The target was an AraC family multidrug resistance transcriptional activator from Breznakia, or possibly one domain of it.

Target sequence: MPVQVKQFMVDWVKQHVASTPTLDEMAHAVGYSTYYCSRHFKELTGMTYKVYVSKCKLEAIASELIMTNETITVIAQRYGYASSDVLSRAFYKQYQKSPSAYRKQYMDIKGA

Starting nanobody, numbered sequentially like the target: EVQLVESGGGLVQAGGSLRLSCVASGIISFFHLMAWYRQPPGNERDWVATIVPLGTDYADSVKGRFTVSRDNAKNTLYLQMNSLEPEDTATYYCWDKENNIWGQGTLVTVSS

Predicted structure:
Amino acid sequence: MPVQVKQFMVDWVKQHVASTPTLDEMAHAVGYSTYYCSRHFKELTGMTYKVYVSKCKLEAIASELIMTNETITVIAQRYGYASSDVLSRAFYKQYQKSPSAYRKQYMDIKGA
Amino acid sequence: EVQLVESGGGLVQAGGSLRLSCVASGIISFFHLMAWYRQPPGNERDWVATIVPLGTDYADSVKGRFTVSRDNAKNTLYLQMNSLEPEDTATYYCWDKENNIWGQGTLVTVSS
């Protein structure tokens, strides 16, 4: 798979991360089979597509937490979580902090 | 294990410019929160700038003069410092929040 196609896969996911795009949707967008995209995606990123999308989604949320004053409820809705509680559990698994604690820690870091 | 190495510090006249680099020796995720701090001689370490996927944030004292950026292909974080003032004299450190690692620092001296 050409390097340009690998970069296109990653860039496409980043652009659509809020919609939680499926592997089939990404494969269709890049014009390759699902199997071919799945294999090369793991080679490029070191993780499965599903894990990568989940990680990117939470990292985009982390960026929103520090760049905006949006409520956790609004952010959860924007990224397709059923509630702020569902988002908070997923976020805690990746960051070992709640969304609110993550935002507060950033404000403290700036004040330090 | 990831290590951060800063470079580009030196002696510069007031009004001058420098670009600092922070090169990671391991894999740093595109999504990591990365930051620059500085420690003036005899003082506490102060926050300078933050970069995340969604944007950047700056201390008021450097806003408009400093620009943080990253080159993911080179695994490198940059701090472009323009219109330098003697008060900018400090050791500059880069920080990877997600791994909680610091570089060893690079000294910037701004002469009047």
């Amino acid at each position: 798979m050409p390097v340009q196609v690998k970069q296109f896969m990653v860039d496409w996911v980043k652009q659509h991360v809020a919609s939680t795009p499926t592997l089939d949707e990404m494969a269709h967008a890049v014009g390759y089979s699902t199997y071919y995209c799945s294999r090369h995606f793991k080679e490029l990123t070191g993780m499965t597509y599903k894990v990568y999308v989940s990680k990117c989604k939470l990292e985009a949320i982390a960026s929103e937490l520090i760049m905006t004053n949006e409520t956790i409820t609004v952010i959860a809705q924007r990224y397709g979580y059923a509630s702020s509680d569902v988002l908070s559990r997923a976020f805690y698994k990746q960051y070992q902090k709640s969304p609110s604690a993550y935002r507060k820690q950033y404000m403290d870091i700036k004040g330090a | 294990e990831v290590q951060l190495v800063e470079s580009g510090g030196g002696l510069v006249q007031a009004g001058g410019s420098l670009r600092l680099s922070c090169v990671a020796s391991g894999i740093i995720s595109f999504f990591h929160l990365m930051a620059w701090y500085r420690q003036p001689p005899g003082n506490e370490r102060d926050w300078v700038a933050t970069i995340v996927p969604l944007g950047t944030d700056y201390a008021d004292s450097v806003k408009g003069r400093f620009t943080v950026s990253r080159d993911n292909a080179k695994n490198t974080l940059y701090l472009q410092m323009n219109s330098l003032e003697p008060e900018d004299t400090a050791t500059y450190y880069c920080w990877d929040k997600e791994n909680n690692i610091w570089g060893q620092g690079t000294l910037v001296t701004v002469s009047s």

Every structure and binding effect described here came from a prediction model and its scoring of the interface, not from measurement.

## Variant 1: F30V + G55H

In the nanobody's CDR1, F30 lay against target K14, while G55 in CDR2 only grazed target M67. The variant was inferior to the starting design by the score, and the model could not place it reliably. Valine may have offered the lysine too little surface, or histidine may have crowded the loop.

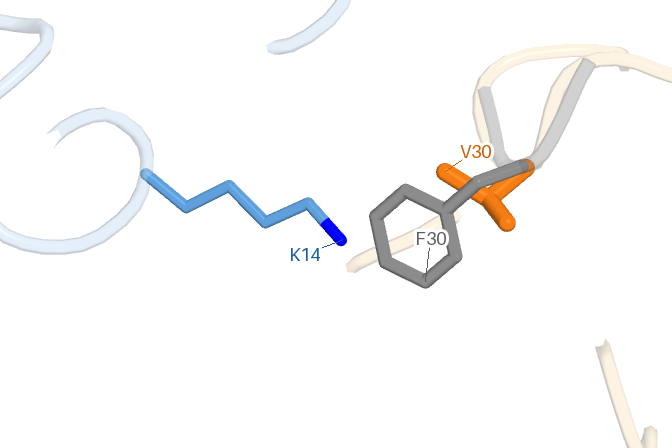
F30V near target K14, overlaid on the earlier pose, with the old side chain gray, the new one orange and target residues blue. Each close-up shows one of several predicted models, with close polar atoms joined by dashes; a bond that most other predictions lack is treated as absent in the text.

## Variant 2: F31Y + T56F

F31 in CDR1 also rested on target K14, and T56 in CDR2 brushed target M67. Together these mutations were expected to hurt binding. The binding mode became uncertain, leaving no contacts to show whether the added hydroxyl or the new ring was responsible.

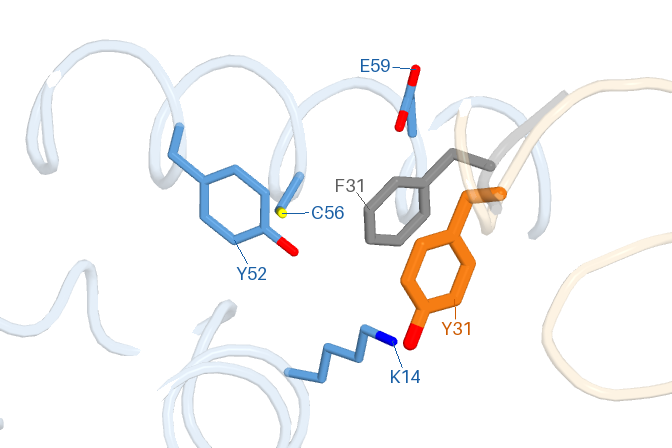
F31Y overlaid on the earlier pose, beside target K14, Y52, C56 and E59.

## Variant 3: K97R + E98R

In CDR3, K97 leaned on target Y102 and hydrogen-bonded to target Q105, whereas E98 had no lasting partner. The score put this variant below the starting design. Its placement was unreliable, though one could infer that extra positive charge suited this lysine-rich target poorly.

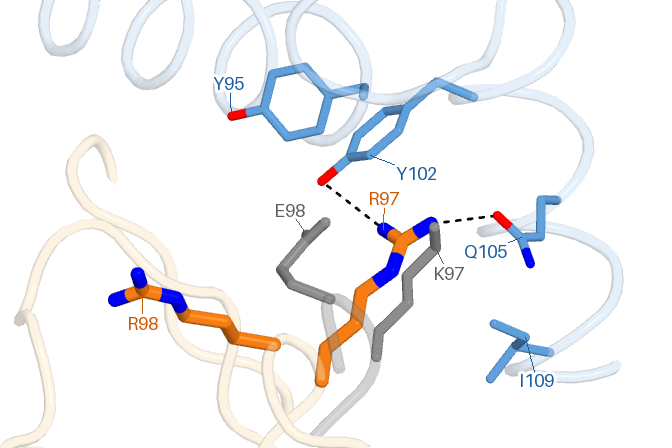
K97R + E98R with target Y95, Y102, Q105 and I109.

## Variant 4: F31E + P53Y

F31 had offered target K14 only a nonpolar ring, and P53 in CDR2 scarcely reached target S63. This variant was superior by the score and became the best design so far.

E31 still lay against target K14 but added a salt bridge to it, along with a hydrogen bond from its own backbone to target E59. Y53 spread across the target's helical residues K14, V17, E59 and A60. Its hydroxyl bonded to the backbone of target K14, and its backbone to target S63. Charge pairing and a broad new aromatic contact could both have contributed.

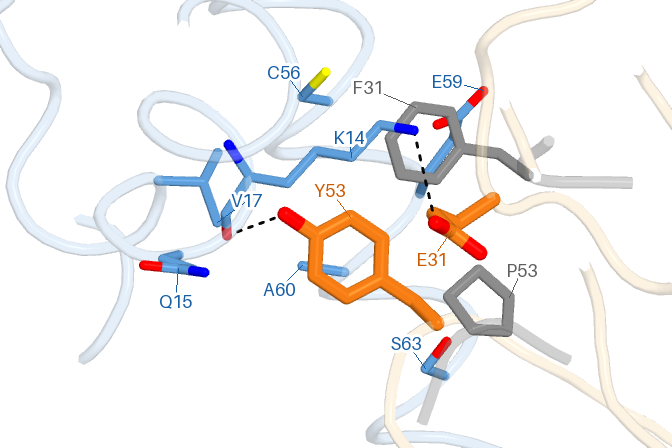
F31E + P53Y among target K14, V17, E59, A60 and S63.

## Variant 5: L54G + G55F

L54 in CDR2 sat against target S63 and E64, with a backbone hydrogen bond to that serine. G55 lightly touched target M67. The pair was expected to hurt relative to variant 4, and no dependable pose emerged. Moving the glycine along the loop may have altered its turn while removing the leucine's packing.

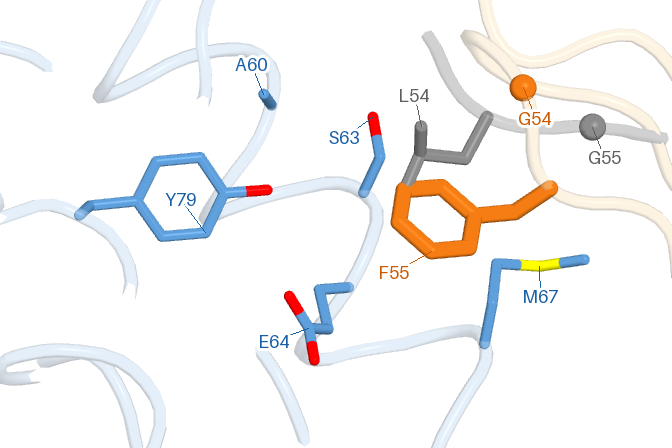
L54G + G55F near target A60, S63, E64 and M67.

## Variant 6: I27M + E31N

I27 in CDR1 had no consistent target contact, while E31 held the salt bridge to target K14 and the backbone bond to target E59. By the score this was about a tie, and variant 4 was kept.

M27 found no partner either. N31 stayed against target K14 but lost both polar interactions. This suggested that the salt bridge was dispensable, and that Y53 might account for much of the earlier gain.

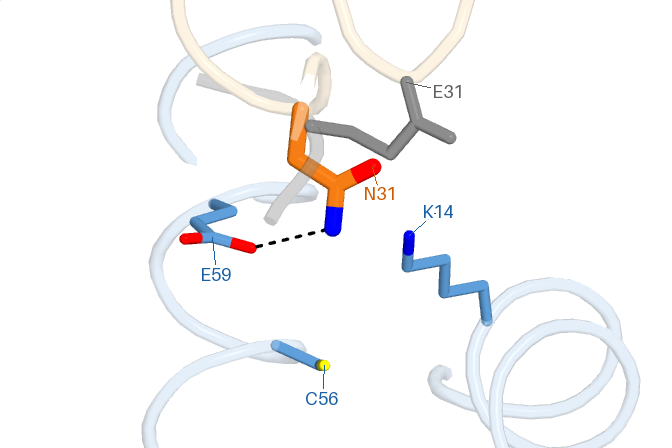
E31N beside target K14, C56 and E59.

## Variant 7: E31A + V52F

E31 was paired with target K14, and V52 in CDR2 nestled against target S63 and M67. The result was far inferior by the score, with no trustworthy placement. Alanine would have given up most of the side-chain contact at position 31, and a rigid ring may have fitted poorly at position 52.

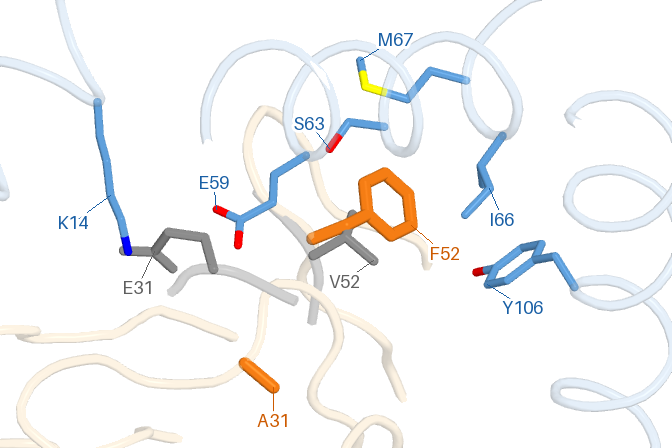
E31A + V52F with target K14, E59, S63, I66 and M67.

## Variant 8: L54Y + G55N + T56S

Of these consecutive CDR2 residues, L54 contacted target S63 and E64, while G55 and T56 skimmed target M67. Replacing them was expected to hurt badly. The model did not settle on a binding mode, perhaps because the loop next to Y53 depended on its leucine or glycine for shape.

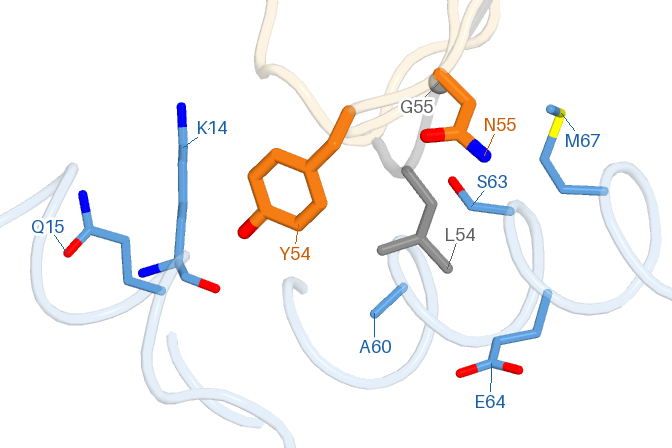
L54Y + G55N overlaid on the earlier pose, near target A60, S63, E64 and M67.

## Variant 9: L33I + L54P + K97S

L33 in CDR1 touched target Y106, and L54 bonded through its backbone to target S63. K97 met target Y102, Q105 and I109. This variant fell far below variant 4 by the score and could not be positioned with confidence. Proline restricts the backbone and serine has little reach, so either could have disturbed a contact, though the cause remained open.

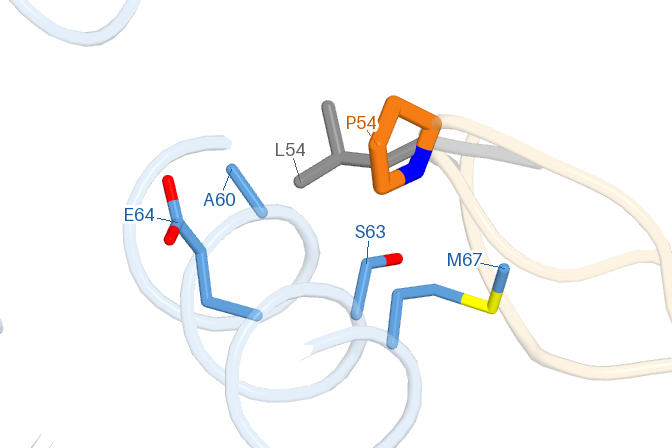
L54P overlaid on the earlier pose, beside target A60, S63, E64 and M67.

## Variant 10: S29Q + H32F + V52L

In CDR1, S29 and H32 made only glancing contact with target Y52 and E59, respectively. The nanobody's V52 rested on target S63 and M67. The combination was far superior by the score and became the best design so far.

Q29 hydrogen-bonded to the backbone of target T45 and lay against M47 in the adjoining target loop. F32 covered target K55, C56 and E59, and L52 added target I66 to valine's contacts. The long side chains of lysine and glutamate include nonpolar stretches, which can support a ring despite their charged tips. Better filling of these surfaces probably helped, although no mutation was tested alone.

Nearby, E31 gave up its bonds to target K14 and E59 for packing and a hydrogen bond with target Y52, which F30 stopped contacting. The backbone of Y53 gained a bond to target K14.

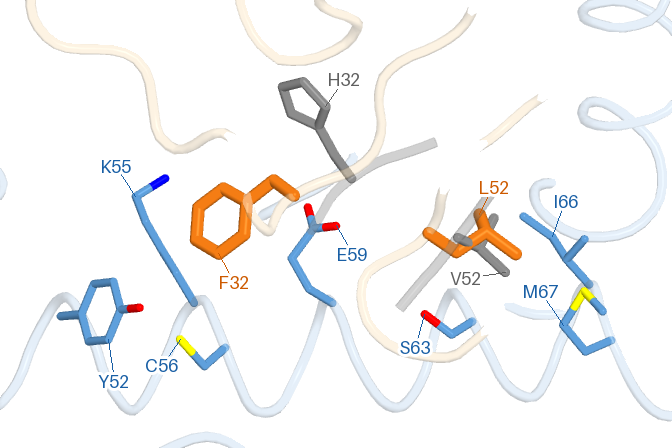
H32F + V52L with target K55, C56, E59, S63, I66 and M67.

## Variant 11: E31A + L33F + L54W

E31 was bonded to target Y52, L33 grazed target E59, I66 and Y102, and L54 lay on target A60 and S63. Against variant 10, these mutations were expected to hurt.

The nanobody shifted. F33 met target I66 and Y106, W54 met target S63, E64 and M67, and F32 picked up target A62. However, A31 had no stable partner, Q29 lost target T45 and M47, and F32 lost target K55. The new aromatic contacts apparently did not make up for the loosened CDR1.

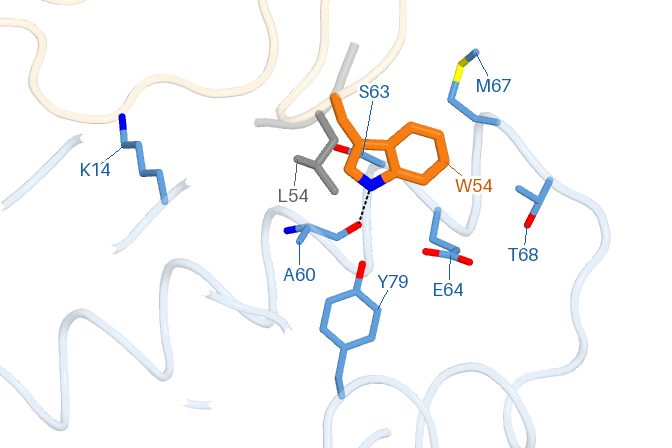
L54W among target A60, S63, E64 and M67.

## Variant 12: Q29V + F32Y

Q29 engaged target T45 and M47, while F32 covered target K55, C56 and E59. The score rated the variant far inferior to variant 10.

In a shifted pose, V29 had no regular contact and Y32 only brushed target E59. E31 also left target Y52, although L33 reached target Y106. Valine cannot make glutamine's side-chain hydrogen bond, and tyrosine's hydroxyl may have been hard to accommodate where the plain ring had fitted.

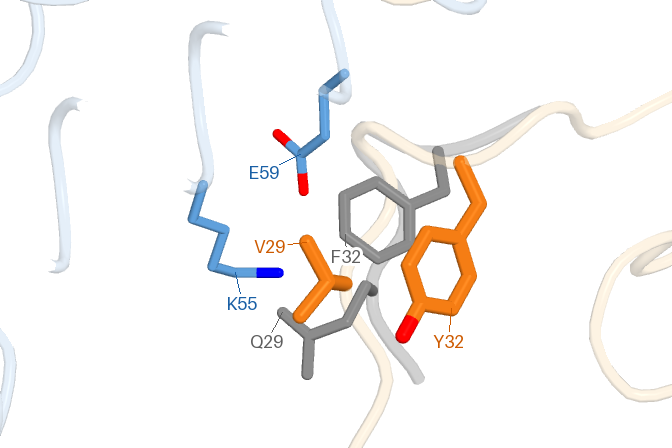
Q29V + F32Y with target K55 and E59, the earlier binder overlaid on the new pose.

## Variant 13: Y53F + K97L

Y53 spanned target K14, V17, C56, E59 and A60, with backbone bonds to target K14 and S63. K97 rested on target Y102. A large loss in predicted binding followed.

F53 kept most of the packing but lost target V17 and the bond to K14, while L97 contacted target Y106 instead. Q29 let go of target T45 and M47. E31 traded its bond with target Y52 for the old salt bridge, and F30 met target Y52 and K55. The tyrosine hydroxyl may have helped position the loops, but K97L could also have been responsible.

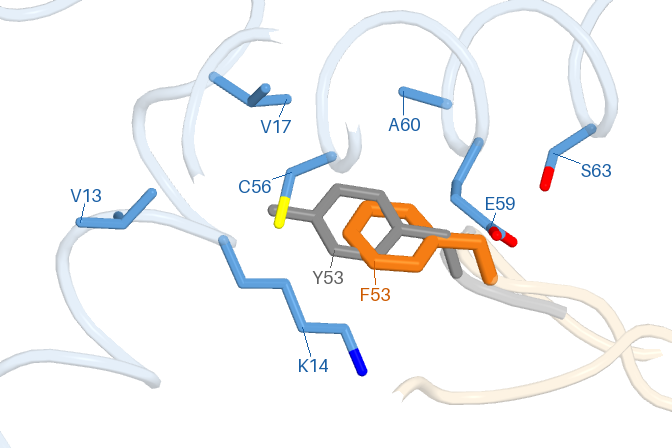
Y53F with target K14, V17, C56, E59, A60 and S63.

## Variant 14: F32L + D57N

F32 lay across target K55, C56 and E59. D57 in CDR2 hydrogen-bonded to target Y106 and formed a salt bridge with target K110. This pair was far inferior by the score, and its pose was uncertain. Both substitutions looked mild, yet leucine lacks the flat ring and asparagine lacks the charge, either of which may have mattered.

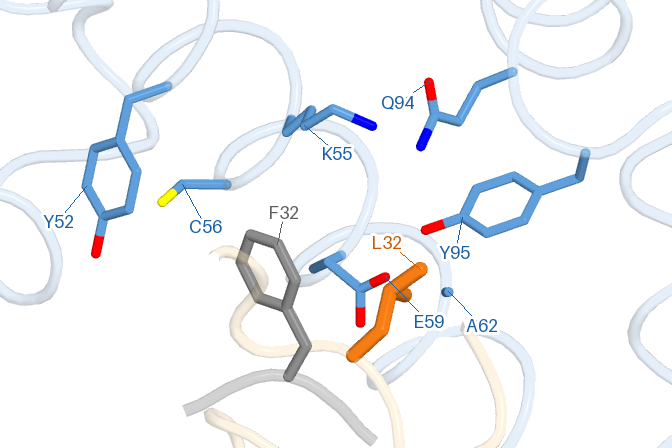
F32L overlaid on the earlier pose, near target Y52, K55, C56 and E59.

## Variant 15: E31I + Y53V

E31 bonded to target Y52, and Y53 bridged the surface from target K14 to A60. The mutations were expected to hurt severely, and the model found no convincing placement. Valine was probably too short to replace tyrosine, while isoleucine could not supply a side-chain hydrogen bond.

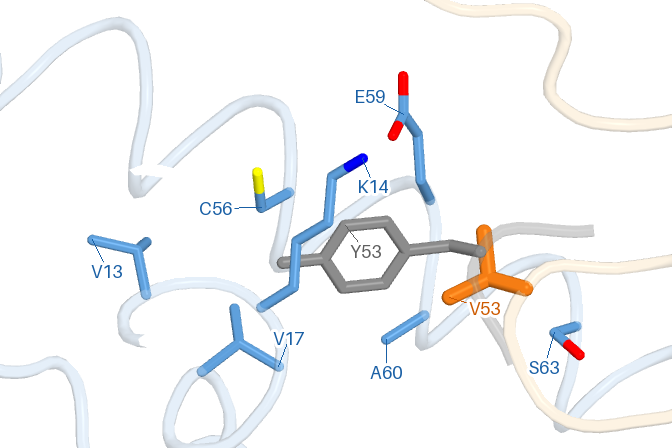
E31I + Y53V shown at position 53, among target K14, V17, E59 and A60.

## Variant 16: E31S + L52D + L54R

E31 contacted target Y52, L52 sat on target S63, I66 and M67, and L54 on target A60 and S63. By the score, the variant trailed variant 10 by a wide margin. No reliable contacts could be read, but placing aspartate against isoleucine and methionine would likely have cost it water without providing a charge partner.

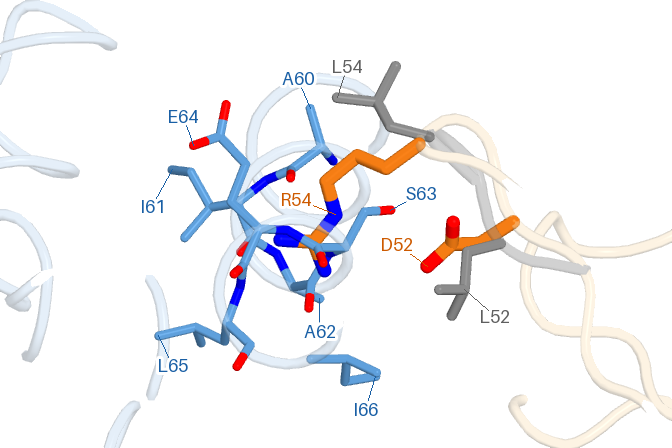
L52D + L54R overlaid on the earlier pose, beside target A60, S63, E64 and I66.

## Variant 17: L33A + D57F + W95I

L33 lightly touched target E59, I66 and Y102, and D57 bonded to target Y106 and K110. The nanobody's W95, in CDR3, had no persistent target contact. The outcome was far inferior by the score, with the binding mode unresolved. As in variant 14, the charge facing target K110 was gone, though shrinking the other residues might also have undermined the loops.

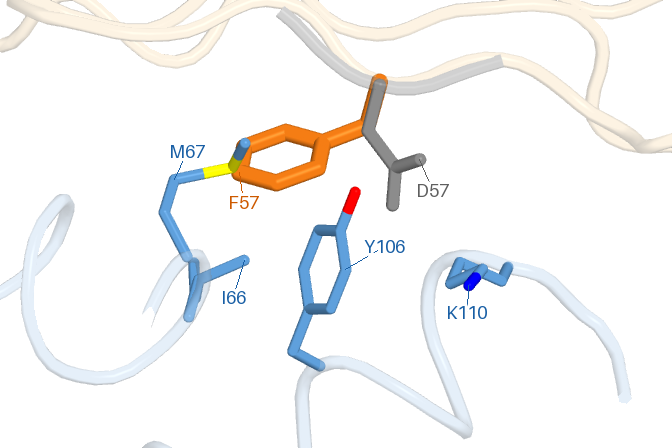
D57F overlaid on the earlier pose, near target I66, M67, Y106 and K110.

## Variant 18: L33M + T50F

L33 made only light contact with target E59, I66 and Y102, while T50 in CDR2 touched and hydrogen-bonded to target Y106. These mutations were expected to help, and the variant replaced variant 10 as the best design so far.

M33 settled against target I66 and Y106, and F50 against target Y106 and K110. Q29 added packing with target T45. Target Y106 lost its hydrogen bonds to nanobody positions 50 and 57, but the D57 salt bridge remained. Broader nonpolar contact seemingly outweighed those bonds. F33 had reached the same target residues as M33 in the inferior variant 11, so those contacts alone did not guarantee a gain.

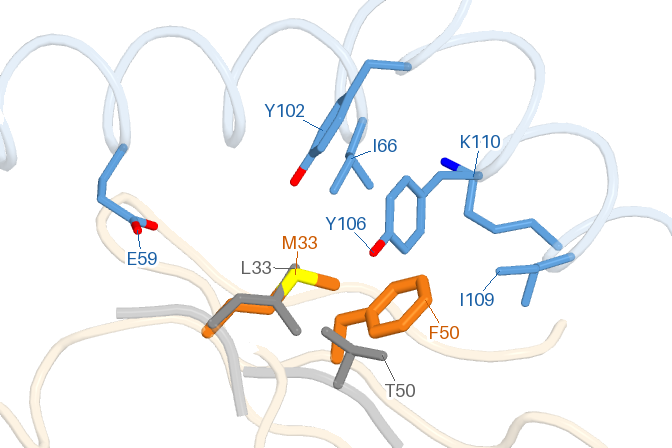
L33M + T50F with target I66, Y102, Y106, I109 and K110.

## The resulting design

The best design overall was variant 18, carrying S29Q + F31E + H32F + L33M + T50F + V52L + P53Y. It was far superior to the start by the score, and its interface was predicted with confidence.

Final sequence: EVQLVESGGGLVQAGGSLRLSCVASGIIQFEFMMAWYRQPPGNERDWVAFILYLGTDYADSVKGRFTVSRDNAKNTLYLQMNSLEPEDTATYYCWDKENNIWGQGTLVTVSS

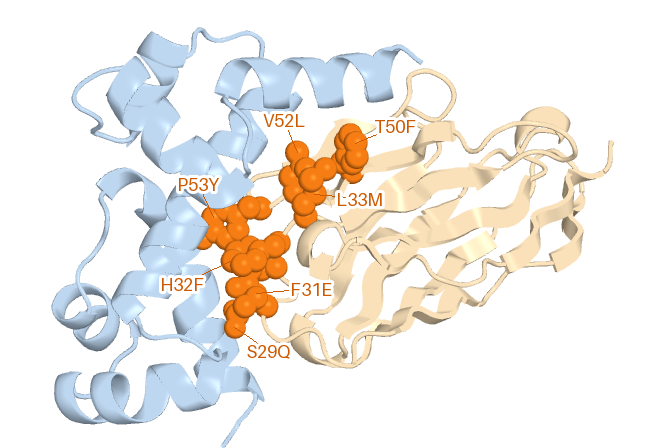
The whole final complex, with the target pale blue, the binder pale orange and side chains that differ from the start as orange spheres.

## What the target wanted

The predictions favored broad packing by CDR1 and CDR2 across the target's helices. Mutations always came in groups, so preferences at single positions remained inferences.

At the center, the favored residues were phenylalanine at nanobody position 32, over target K55, C56 and E59, and tyrosine at 53, over target K14, V17, C56, E59 and A60. Leucines at 52 and 54 suited the stretch from target A60 to M67. Methionine at 33 and phenylalanine at 50 covered target Y106 and its neighbors I66 and K110, with framework W47 against target I109 and K110, and K97 against target Y102 and Y106.

Around this packing, the predictions favored polar residues with specific partners: glutamine at 29 for the backbone of target T45, glutamate at 31 for target Y52, and aspartate at 57 for target K110. Asparagine had been tolerated at 31 in an earlier design. The nanobody's E98 paired with target K55, although it also lay close to the like charge of target E59.

The predictions argued against variants that shrank the rings at 32 or 53, swapped phenylalanine and tyrosine at those positions, put a charge or ring at 52, or neutralized D57. Every variant that replaced L54, G55 or K97 was also inferior by the score.